# Nanobody mutations against a Schistosomatidae CS domain-containing protein

The target is a CS domain-containing protein from Schistosomatidae.

Target sequence (possibly one domain of the protein): MAYSSRDDNSVVPNYALDTSLATNKLRITIQIHGLKSSTILEFHKKLIPKLYKKASNGEIVFHLSNDGFLFEFHGLDTLKDCNYRLHVNKLPGTLDNKRSQLIVREDAVEIILIKIDDSSWSSVLSEGLHIIENEKK

Starting nanobody, numbered sequentially rather than by an antibody scheme: QLQLVESGGGLVQAGGSLRLSCTASGSTQDDGWFRQGPGKEREFVAVIWQSEKEMWYVDSVKGRFTISRDNAKNTLYLQMNSLKSEDTAVYYCAADVDPNTQAEHYWGKGTRVTVSS

Backbone model:
């Protein structure tokens, strides 16, 4: 049977930050070469149907907190050796859980963060992300 | 308060075509068409998801109807070709302004389409 240790299976991914969509939106782009998606349609007969992309050759964990987020990718099939963890805290301000989201694309994941007060992300662009390591309590 | 105004309904013979329009008072994210035939419940017809650049249709209109949008005019369209008598209905446009909304859609008052045999 397969076994693993926590640190052997996940690495911090390469990522890019930008605010080109809007000054109040931080976009974090994580390239995952070979990532594929399936389209999911949620139909409720009295409501506009909802469409989103779900990773088809990996599993994504995405949890928002007030000042950060946890992203994990656990590859399947052709990506079985591709395992990422990006755990961030100390973001400036409180995240808006309703407007912040993760978007799956071919070869990439985008995380879009918006704060409740709608303020700029300029400090994060200059300082980068504060990444939490697994080892410490 | 988003307002939606439909136009373009009317009487048309079977096999004919109509184009419906729906002008919104502001920006929208996801837009759809619904219809209510005589004695029937309102049913889904078509949706366009702007961020995904995708469209989806109920099976009974697939290949005959085309949904599209002109973002500069905040106007949603439904091109209806090869119309059949069962397409007779009041057509409603619907819109969401936030991709995550679950509770509130905005609705137009409807435009009537009658297809004569």
């Amino acid at each position: 049977m397969a076994y693993s240790s926590r640190d052997d299976n996940s690495v911090v991914p390469n990522y890019a930050l930008d605010t080109s969509l809007a000054t109040n939106k931080l976009r974090i782009t994580i390239q995952i070469h070979g990532l594929k998606s399936s389209t999911i349609l949620e139909f409720h007969k009295k409501l506009i149907p909802k469409l989103y992309k779900k990773a088809s050759n990996g599993e994504i964990v995405f949890h928002l907190s007030n000042d950060g987020f946890l992203f994990e990718f656990h590859g399947l099939d052709t990506l079985k050796d591709c395992n990422y963890r990006l755990h961030v805290n100390k973001l400036p301000g409180t995240l808006d859980n309703k407007r912040s989201q993760l978007i799956v694309r071919e070869d990439a994941v985008e995380i879009i963060l918006i704060k409740i007060d709608d303020s700029s992300w300029s400090s994060v662009l200059s300082e980068g992300l504060h990444i939490i390591e697994n080892e410490k309590k | 308060q988003l307002q939606l105004v439909e136009s373009g309904g009317g009487l048309v013979q079977a096999g004919g075509s109509l184009r419906l329009s729906c002008t919104a008072s502001g920006s929208t994210q996801d837009d759809g068409w619904f219809r209510q035939g005589p004695g029937k419940e309102r049913e889904f017809v078509a949706v366009i998801w702007q961020s995904e650049k995708e469209m989806w249709y109920v099976d009974s209109v697939k290949g005959r109807f085309t949904i599209s949008r002109d973002n500069a005019k905040n106007t949603l369209y439904l091109q209806m070709n090869s119309l059949k008598s069962e397409d007779t209905a009041v057509y409603y446009c619907a819109a969401d302004v936030d991709p995550n909304t679950q509770a509130e859609h905005y609705w137009g008052k409807g435009t009537r389409v009658t297809v004569s045999s």

Every structure and every effect on binding described here comes from computation, with nothing measured in the laboratory.

## N100->R and H105->E

Q: With the starting nanobody as the baseline, what comes of adding two charges to its CDR3 loop, N100->R and H105->E?

A: The pair is predicted to be tolerated, and the baseline stays. Binder N100 hydrogen-bonds to the backbone of target K98, whereas R100 bonds to and rests against target Q101. E105 keeps the histidine's contacts with target L47 and I48, including a hydrogen bond to the I48 backbone. One contact is exchanged and the others are preserved, which may explain the even result.

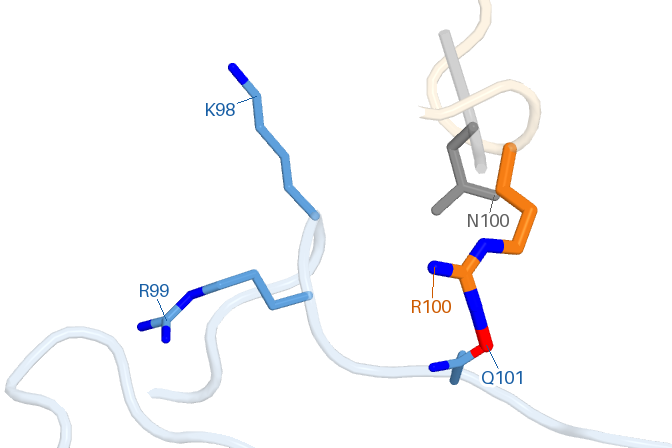
N100->R near target K98, R99 and Q101, with the old side chain in gray, the new one in orange and target residues in blue. In every panel, a dashed line is a polar contact in that particular model; a bond that most other predictions lack is treated as absent in the text.

## D30->I and E52->L

Q: What happens when two acidic binder residues turn hydrophobic, D30->I in CDR1 and E52->L in CDR2?

A: This mutant is predicted to be severely damaging. In the baseline, D30 grazes target I48 and E52 lies against target L51. The mutant cannot be placed reliably on the target, so there are no new contacts to read, and this result cannot divide the blame.

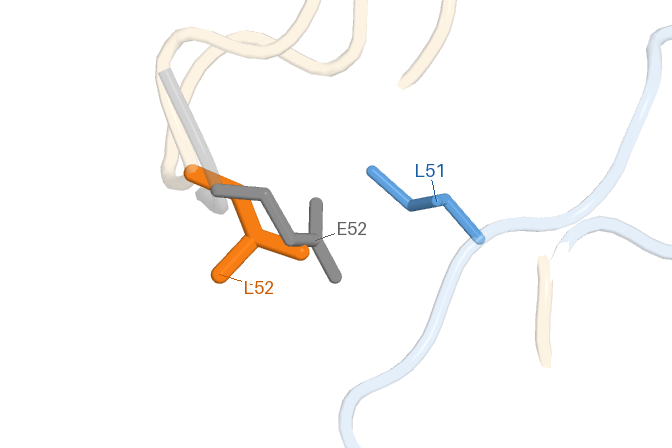
E52->L beside target L51, with the mutant overlaid on the baseline pose.

## D30->F

Q: How does the binder fare with an aromatic ring in CDR1, through D30->F alone?

A: Heavy damage is predicted, with no trustworthy binding geometry. The faint contact between D30 and target I48 does not explain so large an effect. Both mutants with a hydrophobic residue here fare badly, suggesting that aspartate's charge or small size matters near this lysine-rich part of the target.

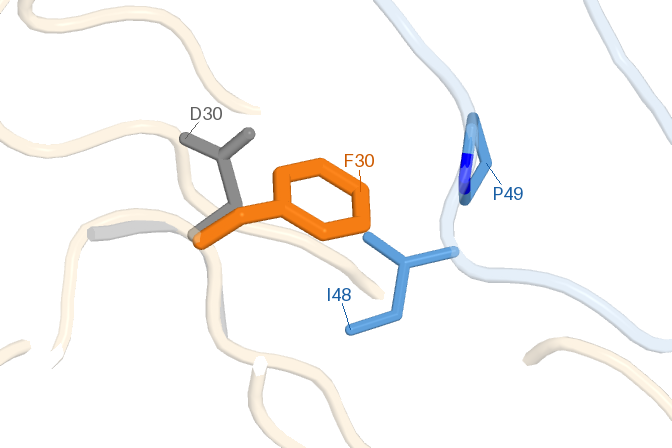
D30->F superimposed on the baseline pose, near target I48 and P49.

## S51->N

Q: What does S51->N, a somewhat longer polar side chain in CDR2, do?

A: It is predicted to be advantageous and joins the baseline. Binder S51 has no consistent partner, while N51 hydrogen-bonds to Q101 on a target strand. The amide probably spans a gap that serine's hydroxyl cannot.

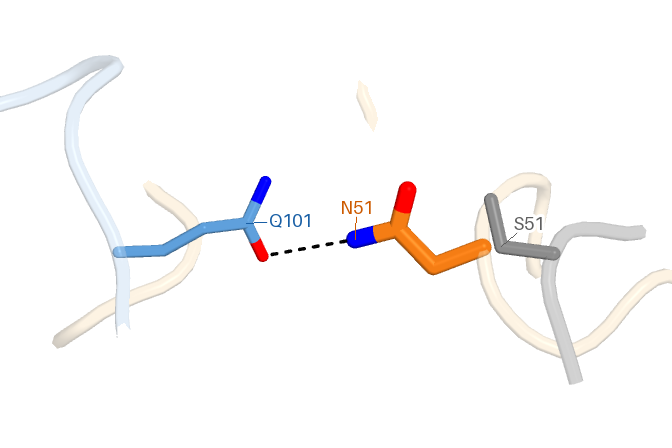
S51->N shown with target Q101.

## E54->Q

Q: What follows when E54->Q removes a CDR2 charge while keeping the side chain's size?

A: The mutation is predicted to be tolerated, but it is not carried forward. Binder E54 sits against target L51, and Q54 only brushes it. Neither that packing nor the charge seems decisive in this baseline.

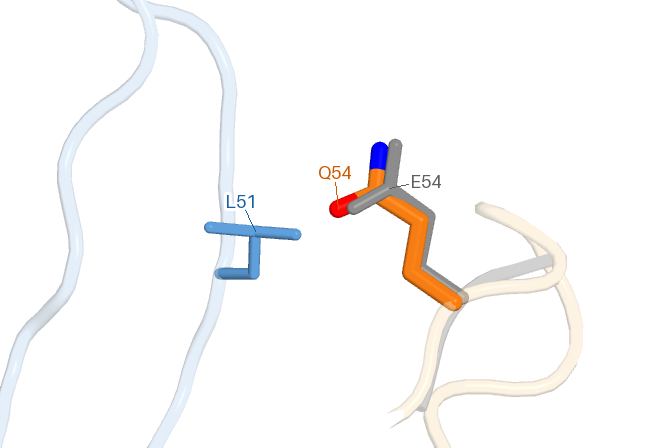
E54->Q next to target L51.

## A94->W

Q: How does the interface respond to A94->W at the base of CDR3?

A: The change is predicted to be highly damaging. Binder A94 sets its methyl group against target I48, and with tryptophan no dependable complex emerges. A likely reason is that the large ring crowds the space that target I48 occupies.

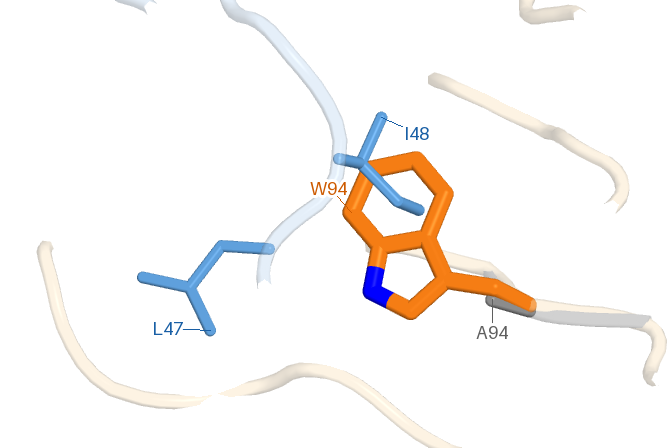
A94->W laid onto the baseline pose, with target L47 and I48.

## D31->E and D98->Y

Q: What if two binder aspartates grow larger, D31->E in CDR1 and D98->Y in CDR3?

A: Together they are predicted to be severely damaging. D31 lightly touches target I48, and D98 lies against target K98, where a negative charge should be welcome. The mutant's position on the target is uncertain. Added bulk or lost charge could be responsible, and the two mutations cannot be judged separately.

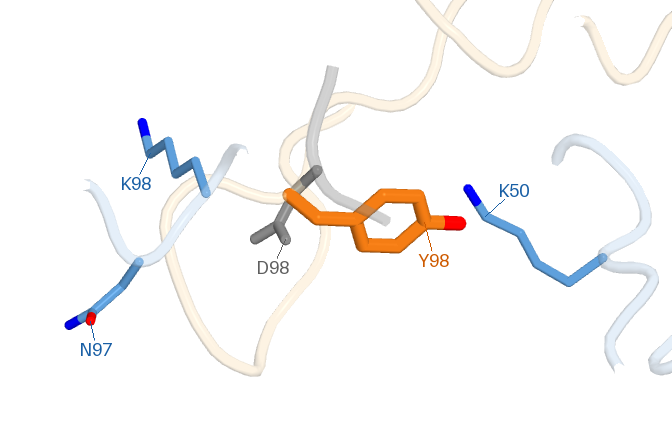
D98->Y overlaid on the baseline pose among target K50, N97 and K98.

## E52->L and W56->V

Q: What results from combining E52->L in CDR2 with W56->V just beyond that loop?

A: The combination is predicted to be strongly advantageous, and both mutations enter the baseline. L52 keeps the glutamate's contact with target L51 and adds target I103, two hydrophobic strand residues that plausibly suit leucine. V56 still touches target L41 but gives up the tryptophan's contacts with target F43 and P49.

Elsewhere, binder Q29 and N51 gain hydrogen bonds to target K25, and N51 also meets target I112. Binder N100 loses a bond to the backbone of target N97. The contacts point toward L52 as the helpful change, though this pair alone cannot establish that.

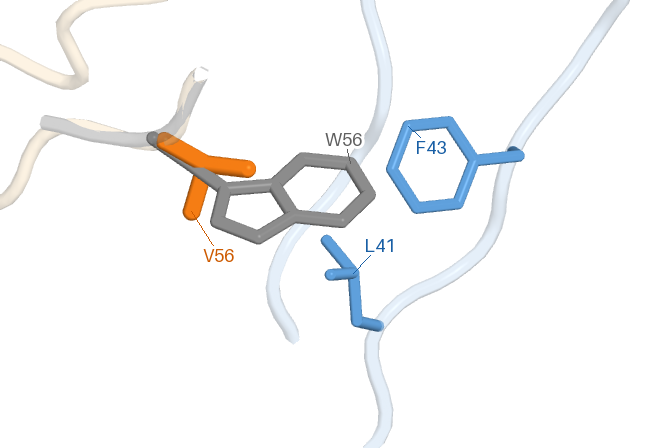
W56->V near target L41 and F43, with the previous binder laid onto the mutant's pose.

## L52->E and P99->A

Q: What is the effect of returning to glutamate with L52->E while making P99->A in CDR3?

A: The effect is predicted to be very damaging. Baseline L52 contacts target L51 and I103, and P99 rests on target R99 and Q101. The mutant has no reliable placement, perhaps because nonpolar packing is removed from two binder loops at once.

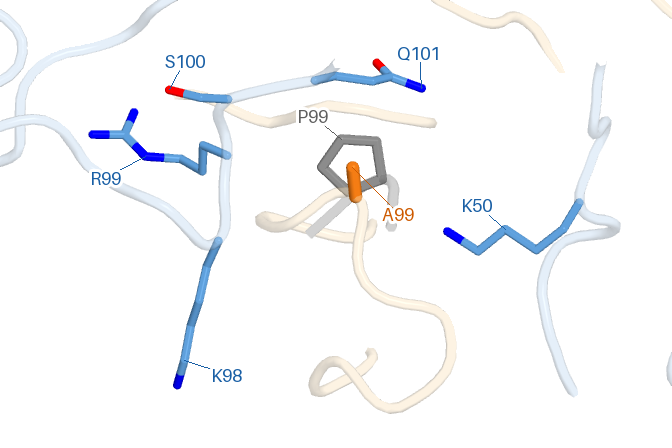
P99->A superimposed on the baseline pose, with target K50, K98, R99, S100 and Q101.

## G32->K and N100->S

Q: How do G32->K at the end of CDR1 and N100->S in CDR3 play out?

A: They are predicted to be severely damaging, leaving no credible model of the complex. Binder G32 just reaches target I48, while N100 hydrogen-bonds to the backbone of target K98 and S100. Lysine may not fit where glycine sits, and serine may be too short for those bonds, but neither explanation is tested alone.

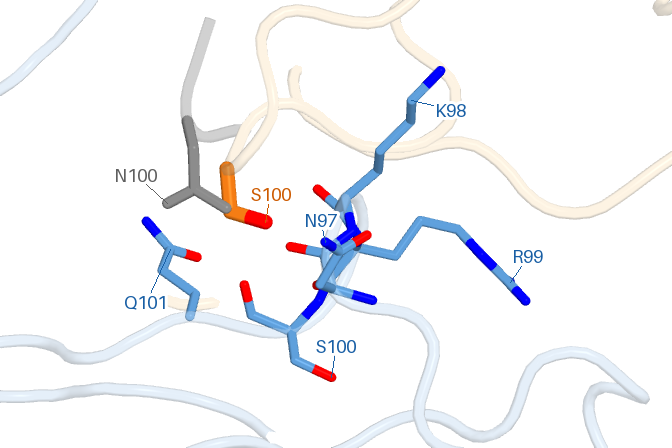
N100->S placed on the baseline pose beside target residues N97 through Q101.

## L52->E and D96->S

Q: What if the binder gains an acid in CDR2 through L52->E and loses one in CDR3 through D96->S?

A: The exchange is predicted to be highly damaging. It replaces both the leucine that covers target L51 and I103 and an aspartate that touches target I48 and forms a salt bridge with target K50. The mutant's geometry is too uncertain to show which loss matters more.

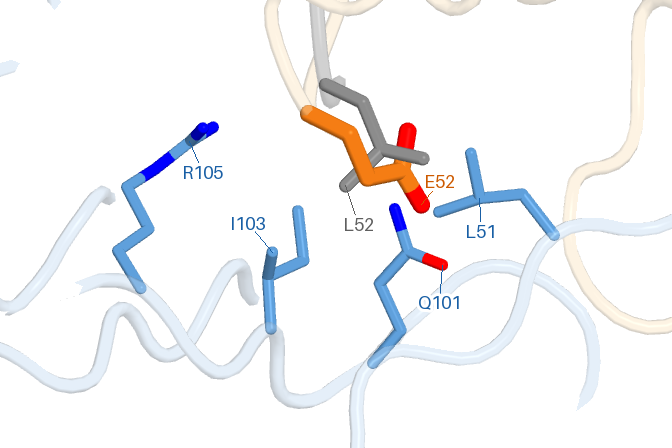
L52->E with target L51, Q101, I103 and R105.

## Q50->M and E54->N

Q: What do two CDR2 mutations, Q50->M and E54->N, do together?

A: This mutant is predicted to be very damaging and cannot be positioned with confidence. Binder Q50 only skims target L21 and K25. In this baseline, E54 both contacts target L51 and forms a salt bridge with target K53. Losing that bridge might matter, but neutral Q54 is tolerated in an earlier baseline, so asparagine's shorter reach or the methionine could equally be at fault.

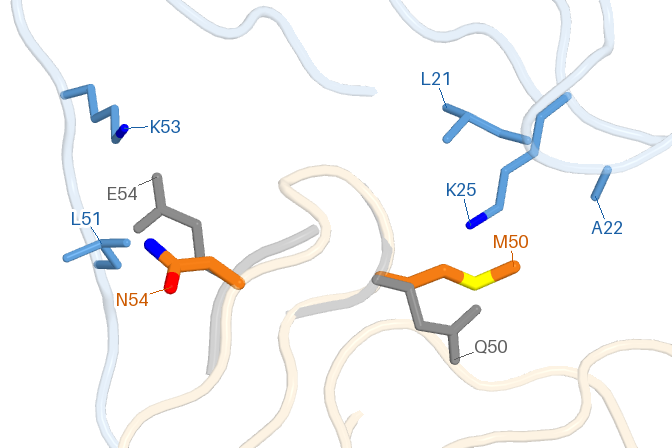
Q50->M and E54->N overlaid on the baseline pose, with target L21, A22, K25, L51 and K53.

## L52->E

Q: What does L52->E do by itself?

A: It is predicted to be severely damaging, with no dependable bound arrangement. A charged group is probably a poor substitute for leucine against target L51 and I103. This isolates the value of L52 and could account for both double mutants containing L52->E. Earlier baselines do accommodate E52 alongside W56, so the binder may lean especially hard on leucine when position 56 is valine.

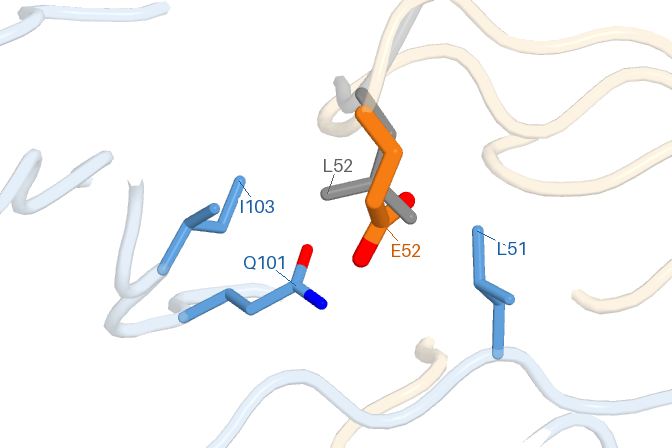
L52->E laid onto the baseline pose near target L51, Q101 and I103.

## P99->A

Q: How does CDR3 respond to P99->A alone?

A: The mutation is predicted to be damaging, though less so than when paired with L52->E. Proline's packing against target R99 and Q101 gives way to a hydrogen bond between the backbones of binder A99 and target K98. Binder N100 trades its bond to the target backbone at K98 for one at N97. Farther away, binder Q29 loses its bond to target K25, and V56 loses contact with target L41. Proline's rigid ring may therefore help position the loop as well as supply packing.

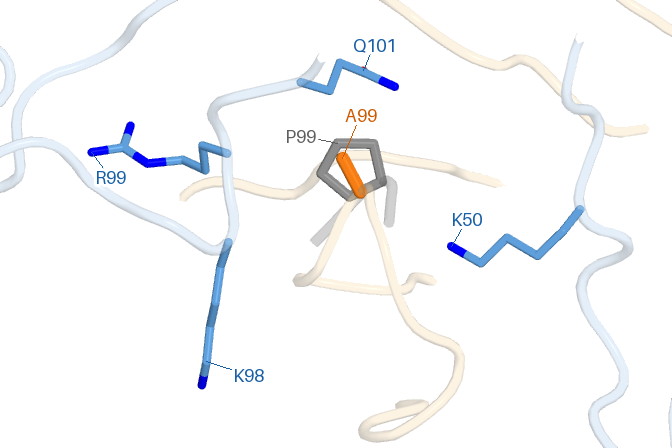
P99->A among target K50, K98, R99 and Q101.

## L52->I

Q: What happens when L52->I swaps the binder's leucine for its isomer?

A: The swap is predicted to be highly damaging. Leucine fits against target L51 and I103, while the isoleucine mutant yields no reliable complex. Hydrophobicity alone appears insufficient. Isoleucine branches closer to the backbone, which may alter the loop or prevent the same fit.

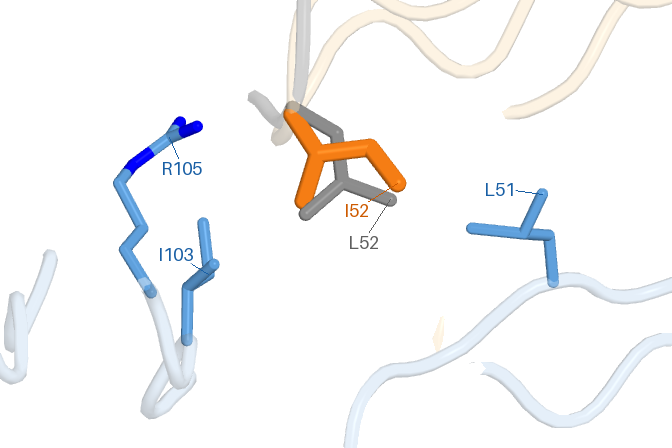
L52->I beside target L51, I103 and R105.

## D96->S

Q: What comes of D96->S as a single mutation in CDR3?

A: It is predicted to be very damaging. D96 packs against target I48 and pairs with the charge of target K50, whereas S96 merely grazes I48. Binder D30 also loses its salt bridge to target K50, and framework residues F34 and F44 lose their contacts with target L47 and P49, respectively. In this baseline, the aspartate seems to help seat the whole target loop.

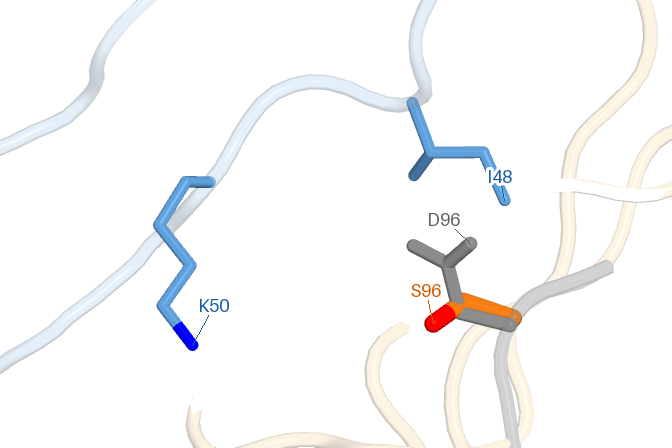
D96->S with target I48 and K50.

## V56->W and D96->S

Q: What if D96->S is accompanied by V56->W, a return to tryptophan beside CDR2?

A: The pair is predicted to be advantageous and becomes the baseline. Where V56 reaches only target L41, W56 covers L41, F43 and P49. S96 gives up the aspartate's salt bridge and its packing on target I48, but now hydrogen-bonds to target K50. Binder Q102 gains contact with target E42 and a hydrogen bond to the backbone of target I48. Packing is lost between binder E54 and target L51, and between binder W107 and target K46.

This mutant differs from the D96->S single mutant only at position 56, so tryptophan accounts for the rescue, possibly by steadying the target loop. Whether serine improves on aspartate once W56 is present remains untested.

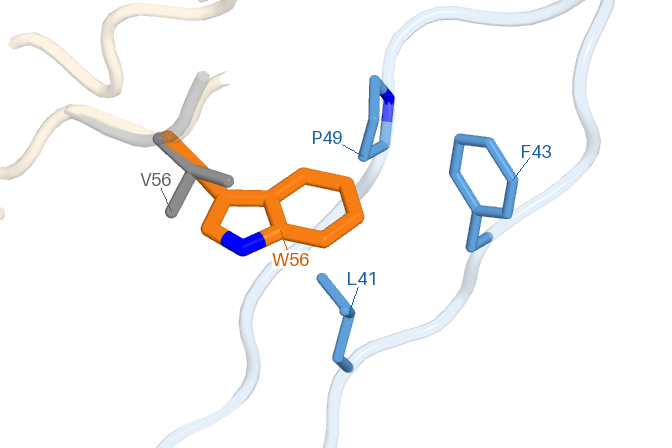
V56->W with target L41, F43 and P49.

## The resulting design

The best design overall carries S51->N, E52->L and D96->S, with position 56 back at its original tryptophan. Relative to the start, this combination is predicted to be strongly advantageous, and its interface is modelled with confidence.

Final sequence: QLQLVESGGGLVQAGGSLRLSCTASGSTQDDGWFRQGPGKEREFVAVIWQNLKEMWYVDSVKGRFTISRDNAKNTLYLQMNSLKSEDTAVYYCAASVDPNTQAEHYWGKGTRVTVSS

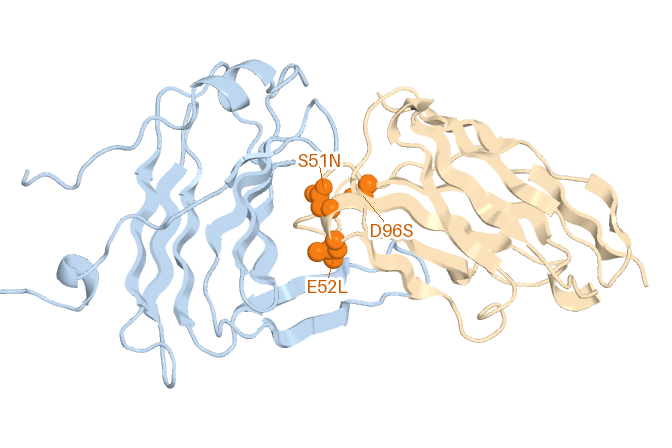
The whole final complex, with the target in pale blue, the binder in pale orange and side chains that differ from the start as orange spheres.

## What this target wants from a binder

The predictions favor broad hydrophobic coverage of the target stretch from L41 to L51. Binder F34, F44, W49 and W56 supply aromatic surfaces, helped by V47, while the small A94 sits against target I48. At binder position 52, leucine is preferred over glutamate or isoleucine for the patch formed by target L51 and I103.

Around this core, the models favor polar and acidic partners for a largely basic surface. Binder N51 hydrogen-bonds to target K25 and Q101. Binder D30, E41, E54 and E104 form salt bridges with target K50, K45, K53 and K98, respectively, although E41 and E104 are never varied. Binder position 96 does best when it engages target K50, through aspartate or through serine supported by W56. Proline is favored over alanine at binder position 99, against target R99 and Q101.

The predictions argue against a large hydrophobic residue at binder position 30, tryptophan at 94, and either E52 or S96 combined with V56. Since D96->S appears in both a very damaging mutant and the best design, each side chain is best judged together with the rest of the interface.